# Mutations in a minibinder against a Sphingomonadales transcription elongation factor

The binder covers a largely hydrophobic stretch of strands and adjoining loops on a transcription elongation factor from Sphingomonadales, with charged residues along its edge. It is a helical minibinder of 91 residues that initially meets this surface mainly through its first helix. All structures and outcomes here are computed, so each verdict reflects a prediction and not a measured affinity.

Target sequence: MAGLAGINPEPATTAADVARGVCRLFAQQGLVAIPEVSLPNGRRTDLTAIDAKGRITIVEIKVSRADLHGDGKWPDYCDWCDRFYWALASGLDPAILETEGYRRETSGLIVADRYGAAVVREAASCNIAPARRKAELLRIGRLAMRRSMVAADPELAVGWNEG

Starting binder: SALRSAVDRFGEANLILNVLRYLVKSPEGRRMPPYMLEKFVRRGERMLRRMRRALRRHGHEMSEEERRALEEFIRDLERMIRRLRRRLRRR

The two are predicted to dock like this:
């Protein structure tokens, strides 16, 4: 008999797919975003977005049940943004985000795939300190400019300090 | 799969269906203000009309597998829309 070689599953929605869909939603709303922003607290965002008024949105992407067993340290992001969202691959059951580890009172919820995204729970406002927001906007802007320069001329990445 | 491939041509169709399914079964969907729920349902209805139009105009050009996949998707989308419209009428 044929072995346990199973049915070829459909390709899983990736973090890049979710990011693409979220960025499309954000663009429609007038936001701009970049991926993987390191924070001074040691965490790294999946996406960081800025609106026209300088408000900062952080998004954490979850694409599998293994991701959903992540840490309960999402409050560490609220000190660094005006709004925080979980972005879930559209095929995942979002019921697990109802647990206390993913606090629903302040975090929002986006459902996404590579074609788009929808906000199904609005984020409450985090209380980022105004001085911190100003500093973060500068840091994010310089990071985005640096990445744009490297995209235009990859040789600029050689020799940049990695730490 | 043929289902995902046939539906991917409609961009956000899978997203829309999955969002509507989530709204049907979740506390967030039950707590959502009617005007917001209406917006999602209207997006679903627009996609449904677009898919039905494509079947009418181009169904004969689709493989049997593609056509069947699209028809199944349409039925699922219709079902979710009906459930949410019923909920909206009770409010």

Each variant is built on and compared with the working design, the best design up to that point. Mutations always refer to the binder.

(1) V19F/R31V is expected to reduce affinity sharply and is discarded. In the working design, V19 on helix 1 rests against target V111, and R31 on helix 2 lies near the like-charged target R104. The variant cannot be placed reliably. Phenylalanine may be too bulky at position 19, but neither mutation is tested alone.

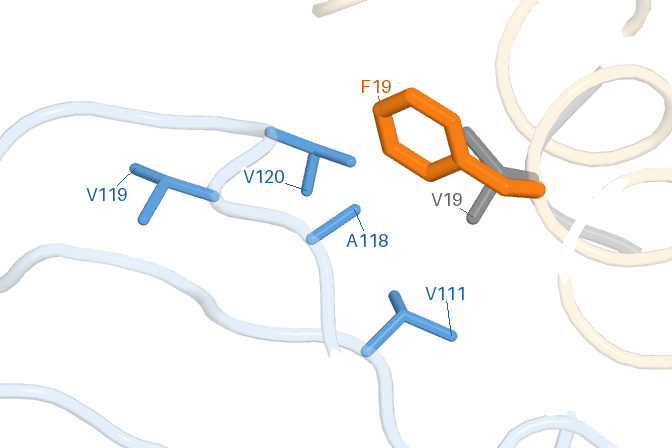
V19F, overlaid on the earlier pose, with target V111, A118, V119 and V120; close-ups show the old side chain in gray, the new in orange and target residues in blue. These views use one predicted model apiece and draw its polar contacts as dashes; the text goes by what most predictions agree on, which may be fewer bonds.

(2) G11A leaves predicted affinity about the same and is not adopted. The helix 1 glycine grazes target Y115, whereas alanine finds no stable partner. The binder shifts, and its D8 also leaves Y115.

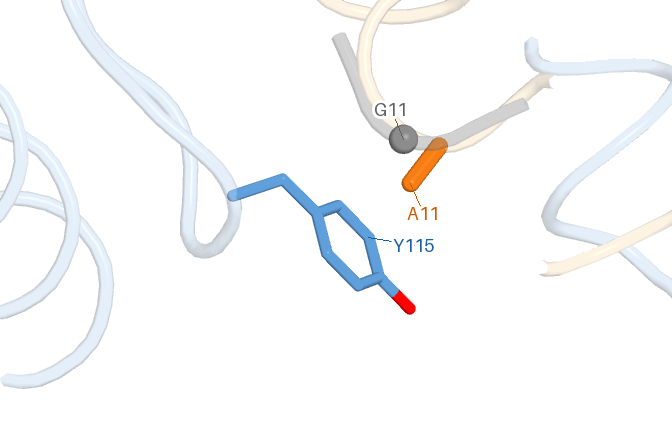
G11A beside target Y115.

(3) D8N/Y22N/R31E is expected to reduce affinity and is dropped. Binder Y22 on helix 1 lies against target P94, L109 and V120, while asparagine, in a different pose, only brushes S90, G91 and L92. Binder position 8 trades target Y115 for a faint contact with target Q28, and E31 has no steady partner. Lost hydrophobic packing at position 22 is a plausible cause.

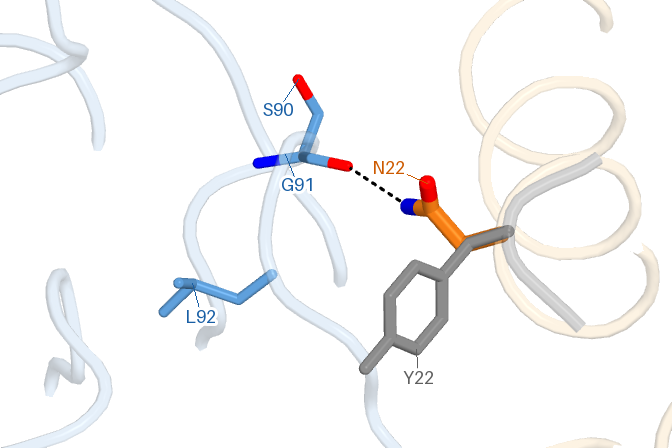
Y22N with target S90, G91 and L92, the old binder overlaid on the new pose.

(4) A large reduction in affinity is expected for R4H/N18L, which is rejected. On helix 1, R4 originally contacts target E10, and N18 hydrogen-bonds to target S90. A leucine side chain cannot form that bond, which may help explain why no dependable pose emerges.

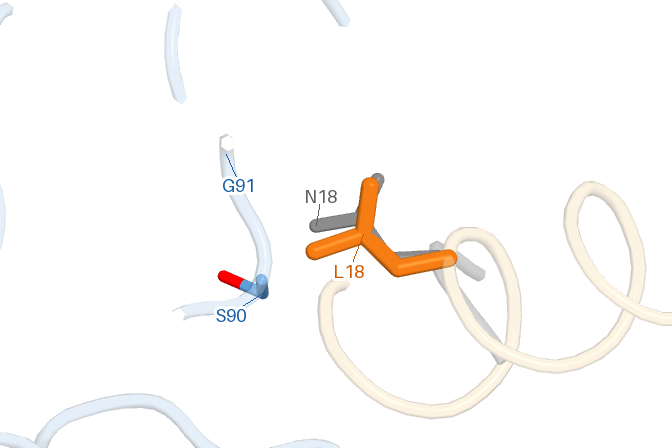
N18L with target S90 and G91.

(5) R4A/D8L/R31E has little effect on expected affinity, so the working design stands. Binder positions 4 and 8 let go of target E10 and Y115. Meanwhile, E31 turns a like-charge pairing with target R104 into a salt bridge, and binder L23 reaches target V120. The gains and losses may cancel.

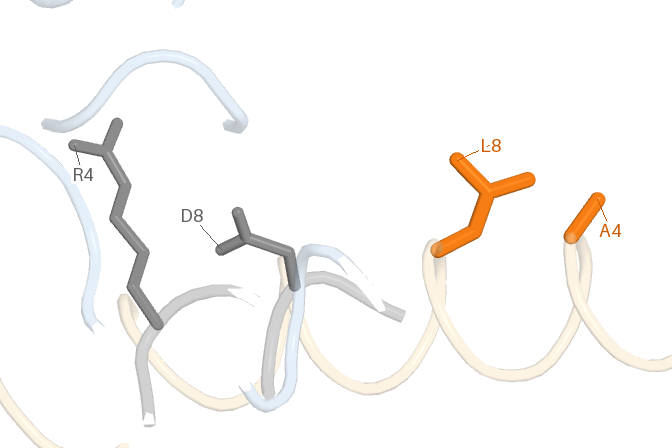
R4A and D8L, the old binder overlaid on the new pose, with no target residue near enough to draw.

(6) V7I/L15F/P27E is expected to enhance affinity and becomes the working design. On helix 1, F15 covers target A112, D113, G116 and A117, without leucine's V111 contact or backbone hydrogen bond to D113. Binder I7 newly meets target I7, and E27 on helix 2 skims target E98 and R104. The shifted pose also brings binder F10 onto target L4 and binder L23 onto target V120. A flat ring may suit the small residues around G116, though the three mutations are not separated here.

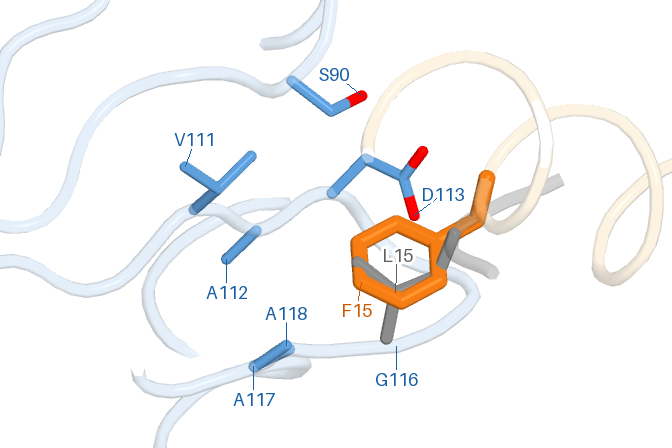
L15F with target S90, V111, A112, D113, G116, A117 and A118.

(7) With I7V/F10P/M32Y, expected affinity is greatly reduced, and the variant is set aside. The original residues contact target I7, L4 and V120, respectively, with M32 reaching from a loop. No reliable complex is predicted afterward. Proline inside helix 1 is a likely culprit because it interrupts backbone hydrogen bonding.

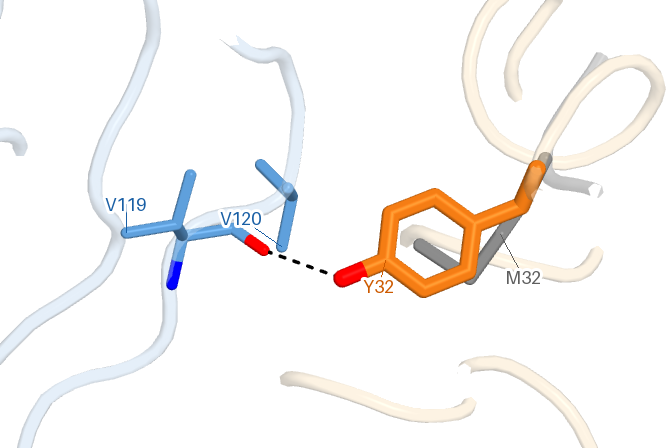
M32Y with target V119 and V120.

(8) E28Y/M36F is expected to reduce affinity severely and is not kept. E28 on helix 2 forms salt bridges with target R104 and R121 and leans on L109, while M36 on helix 3 only grazes target V119. The variant's placement is uncertain, but tyrosine lacks the charge that those bridges require.

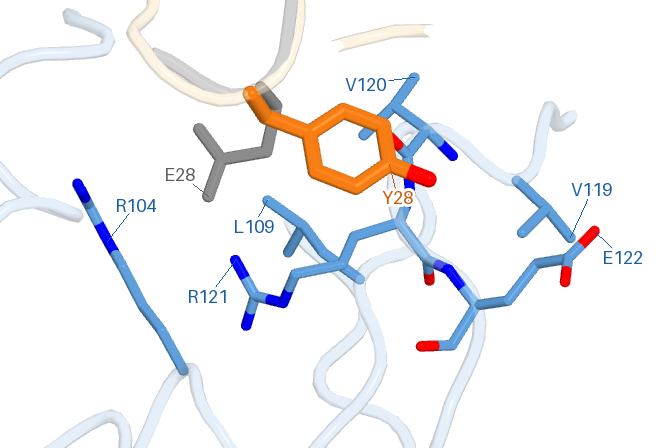
E28Y, overlaid on the earlier pose, with target R104, L109, V119, V120, R121 and E122.

(9) F15Y/F73M brings a steep predicted reduction in affinity and is discarded. Beforehand, F15 covers target A112, D113, G116 and A117, and F73 on helix 4 meets target L4. No trustworthy pose remains. Burying a tyrosine hydroxyl could be costly, as could losing the ring at position 73.

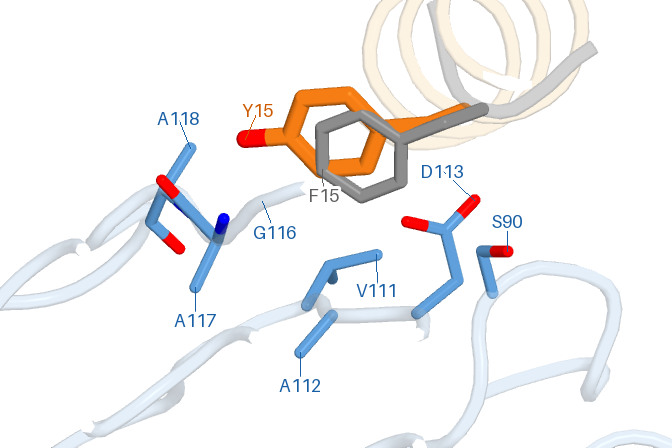
F15Y with target S90, V111, A112, D113, G116, A117 and A118.

(10) F10Y/S26L is expected to reduce affinity greatly and is rejected. Position 10 still contacts target L4, and loop position 26 still contacts target P94. However, the binder shifts, parting its L23 from target V120 and its E28 from target L109 and R121. The harm therefore appears indirect.

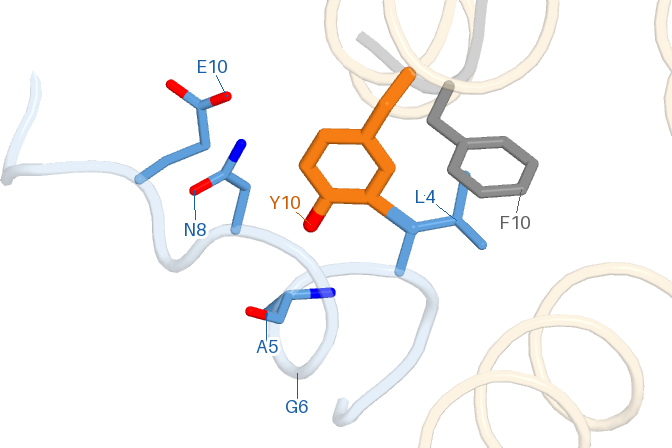
F10Y with target L4, A5, G6, N8 and E10.

(11) Enhanced affinity is expected for E12Q/Y22L, and both helix 1 mutations are carried forward. Position 12 grazes target Y115 before and after. L22 keeps tyrosine's contact with target P94 but gives up V111 and V120. As the binder resettles, its F15 gains target V111, and its E66 and A69 reach target I7. A smaller side chain that is still hydrophobic may allow a better fit, although E12Q could also contribute.

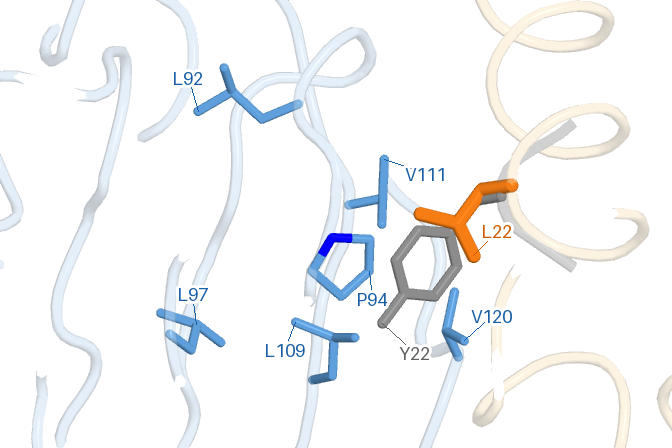
Y22L with target L92, P94, L97, L109, V111 and V120.

(12) I7V is neutral for predicted affinity, and isoleucine stays. By now binder I7 only brushes target N8 and Y115, and valine keeps the faint Y115 contact. This tolerance suggests that F10P or M32Y caused the loss in variant 7.

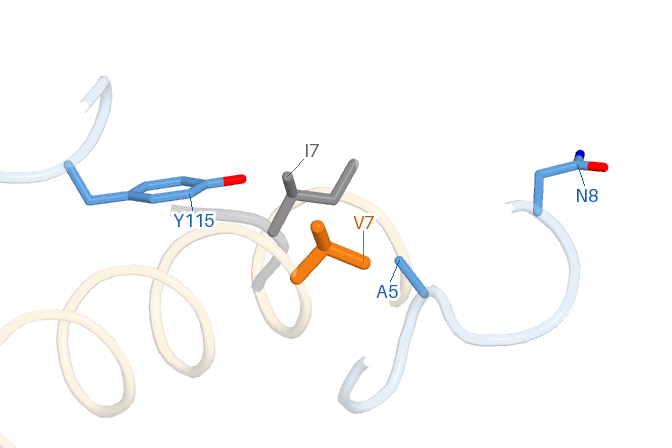
I7V with target A5, N8 and Y115.

(13) L23G leaves expected affinity essentially unchanged and is not retained. This helix 1 position loses a marginal contact with target V120. The pose shifts, adding packing on target Y115, A118 and V119 while shedding contacts with target V111, L109 and I7, apparently an even exchange.

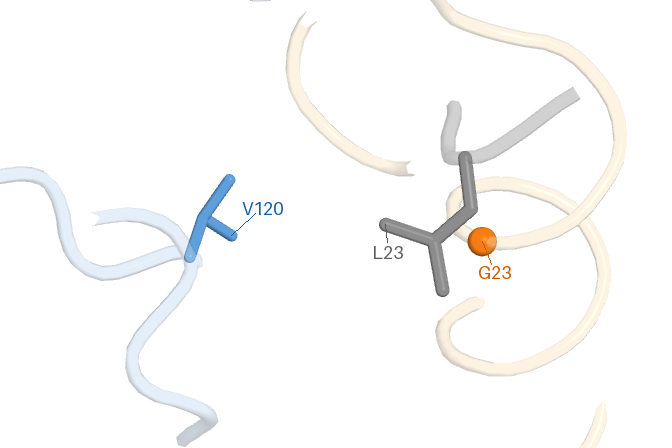
L23G beside target V120.

(14) G11Y/R21K/E28M is expected to reduce affinity and is dropped. Y11 settles against target Y115, and position 21 remains unengaged. M28 touches target P94 and V120 but forfeits glutamate's salt bridges to R104 and R121 and its hydrogen bond to Y102. Together with variant 8, this points to a need for negative charge at position 28, though neither variant isolates it.

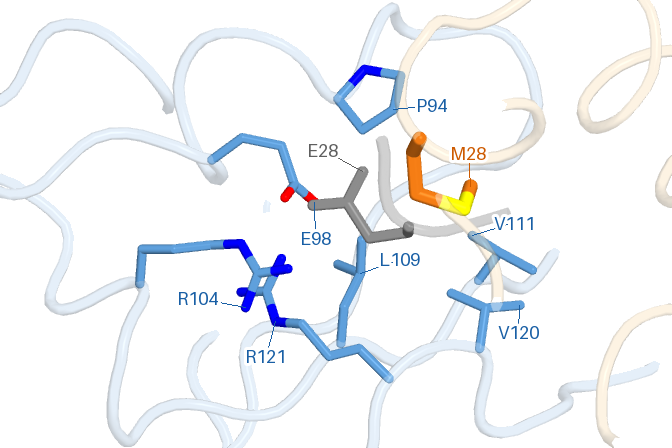
E28M with target P94, E98, R104, L109, V111, V120 and R121.

(15) D8Y makes no appreciable difference to predicted affinity, so aspartate remains. D8 only skims target Y115, and tyrosine makes similarly light contact with target R24 and Y115. The ring seems to find little surface to bury.

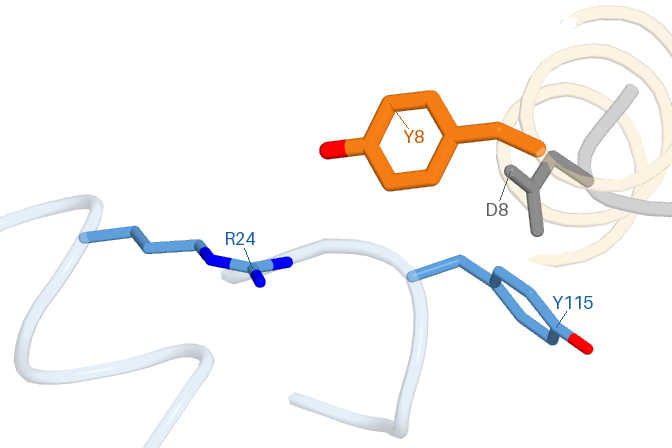
D8Y with target R24 and Y115.

(16) F40Q is expected to enhance affinity and joins the working design. F40 on helix 3 presses against target A118, whereas glutamine just brushes A118 and V119. In the adjusted pose, binder V19 takes up A118, and binder D8 and R31 form salt bridges with target R24 and E98, respectively. Binder E66 and A69 leave target I7. Removing the bulky ring probably lets helices 1 and 2 seat more favorably.

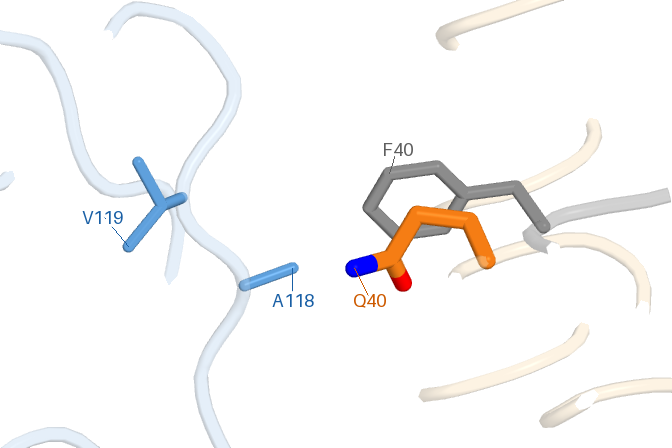
F40Q with target A118 and V119.

(17) F15I is expected to reduce affinity sharply, and phenylalanine is retained. Isoleucine still meets target V111, A112, G116 and A117 but misses D113 and A118. The binder shifts and, despite new contacts with target S90 and V120, loses its salt bridge to R24 and further packing on A118 and V111. A branched aliphatic side chain apparently cannot replace the broad ring.

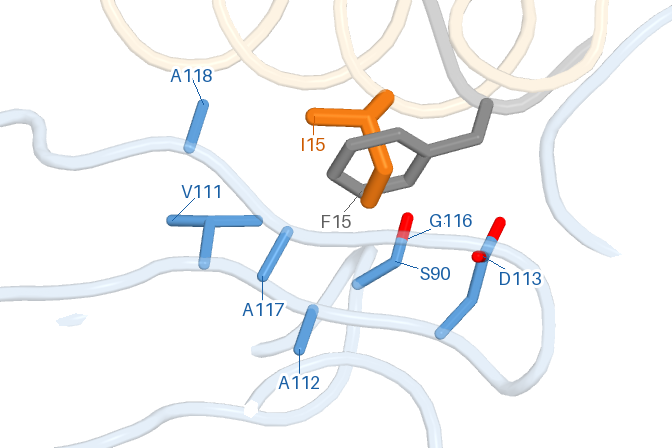
F15I with target S90, V111, A112, D113, G116, A117 and A118.

The best design overall is variant 16, which carries V7I/E12Q/L15F/Y22L/P27E/F40Q. Its interface is modelled with confidence, and its expected affinity is greatly enhanced over the start.

Final binder: SALRSAIDRFGQANFILNVLRLLVKSEEGRRMPPYMLEKQVRRGERMLRRMRRALRRHGHEMSEEERRALEEFIRDLERMIRRLRRRLRRR

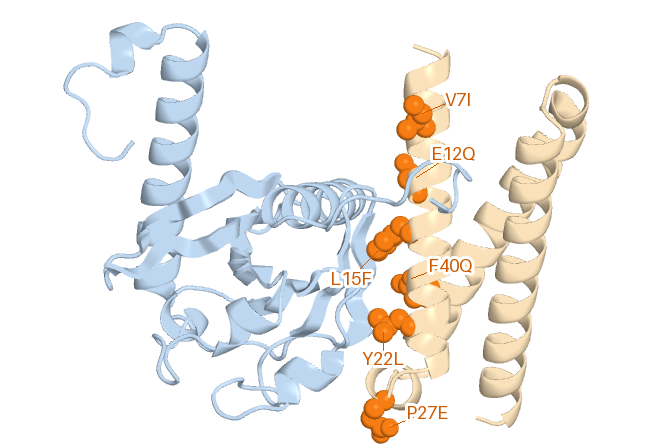
The final complex, with the target in pale blue, the binder in pale orange and side chains that differ from the start as orange spheres.

The predictions favor a binder that lays phenylalanine at position 15 across target V111 to D113 and G116 to A118. Medium-sized hydrophobic side chains continue the interface, with V19 on target A118, L22 on target P94 and V111, M32 on target V120, and M36 on target V119 and E122. At the edge, glutamate is favored at position 28, bridging target R104 and R121. Binder R43 hydrogen-bonds to the backbone of target A117, and binder D8 and R31 add salt bridges, although those two tolerate replacement in earlier poses.

The clearest things to avoid, each shown by a single mutation, are isoleucine at position 15 and phenylalanine in place of glutamine at position 40. Combined mutations argue more tentatively against removing the charge at 28, putting proline in helix 1, and using tyrosine at 15, phenylalanine at 19 or asparagine at 22.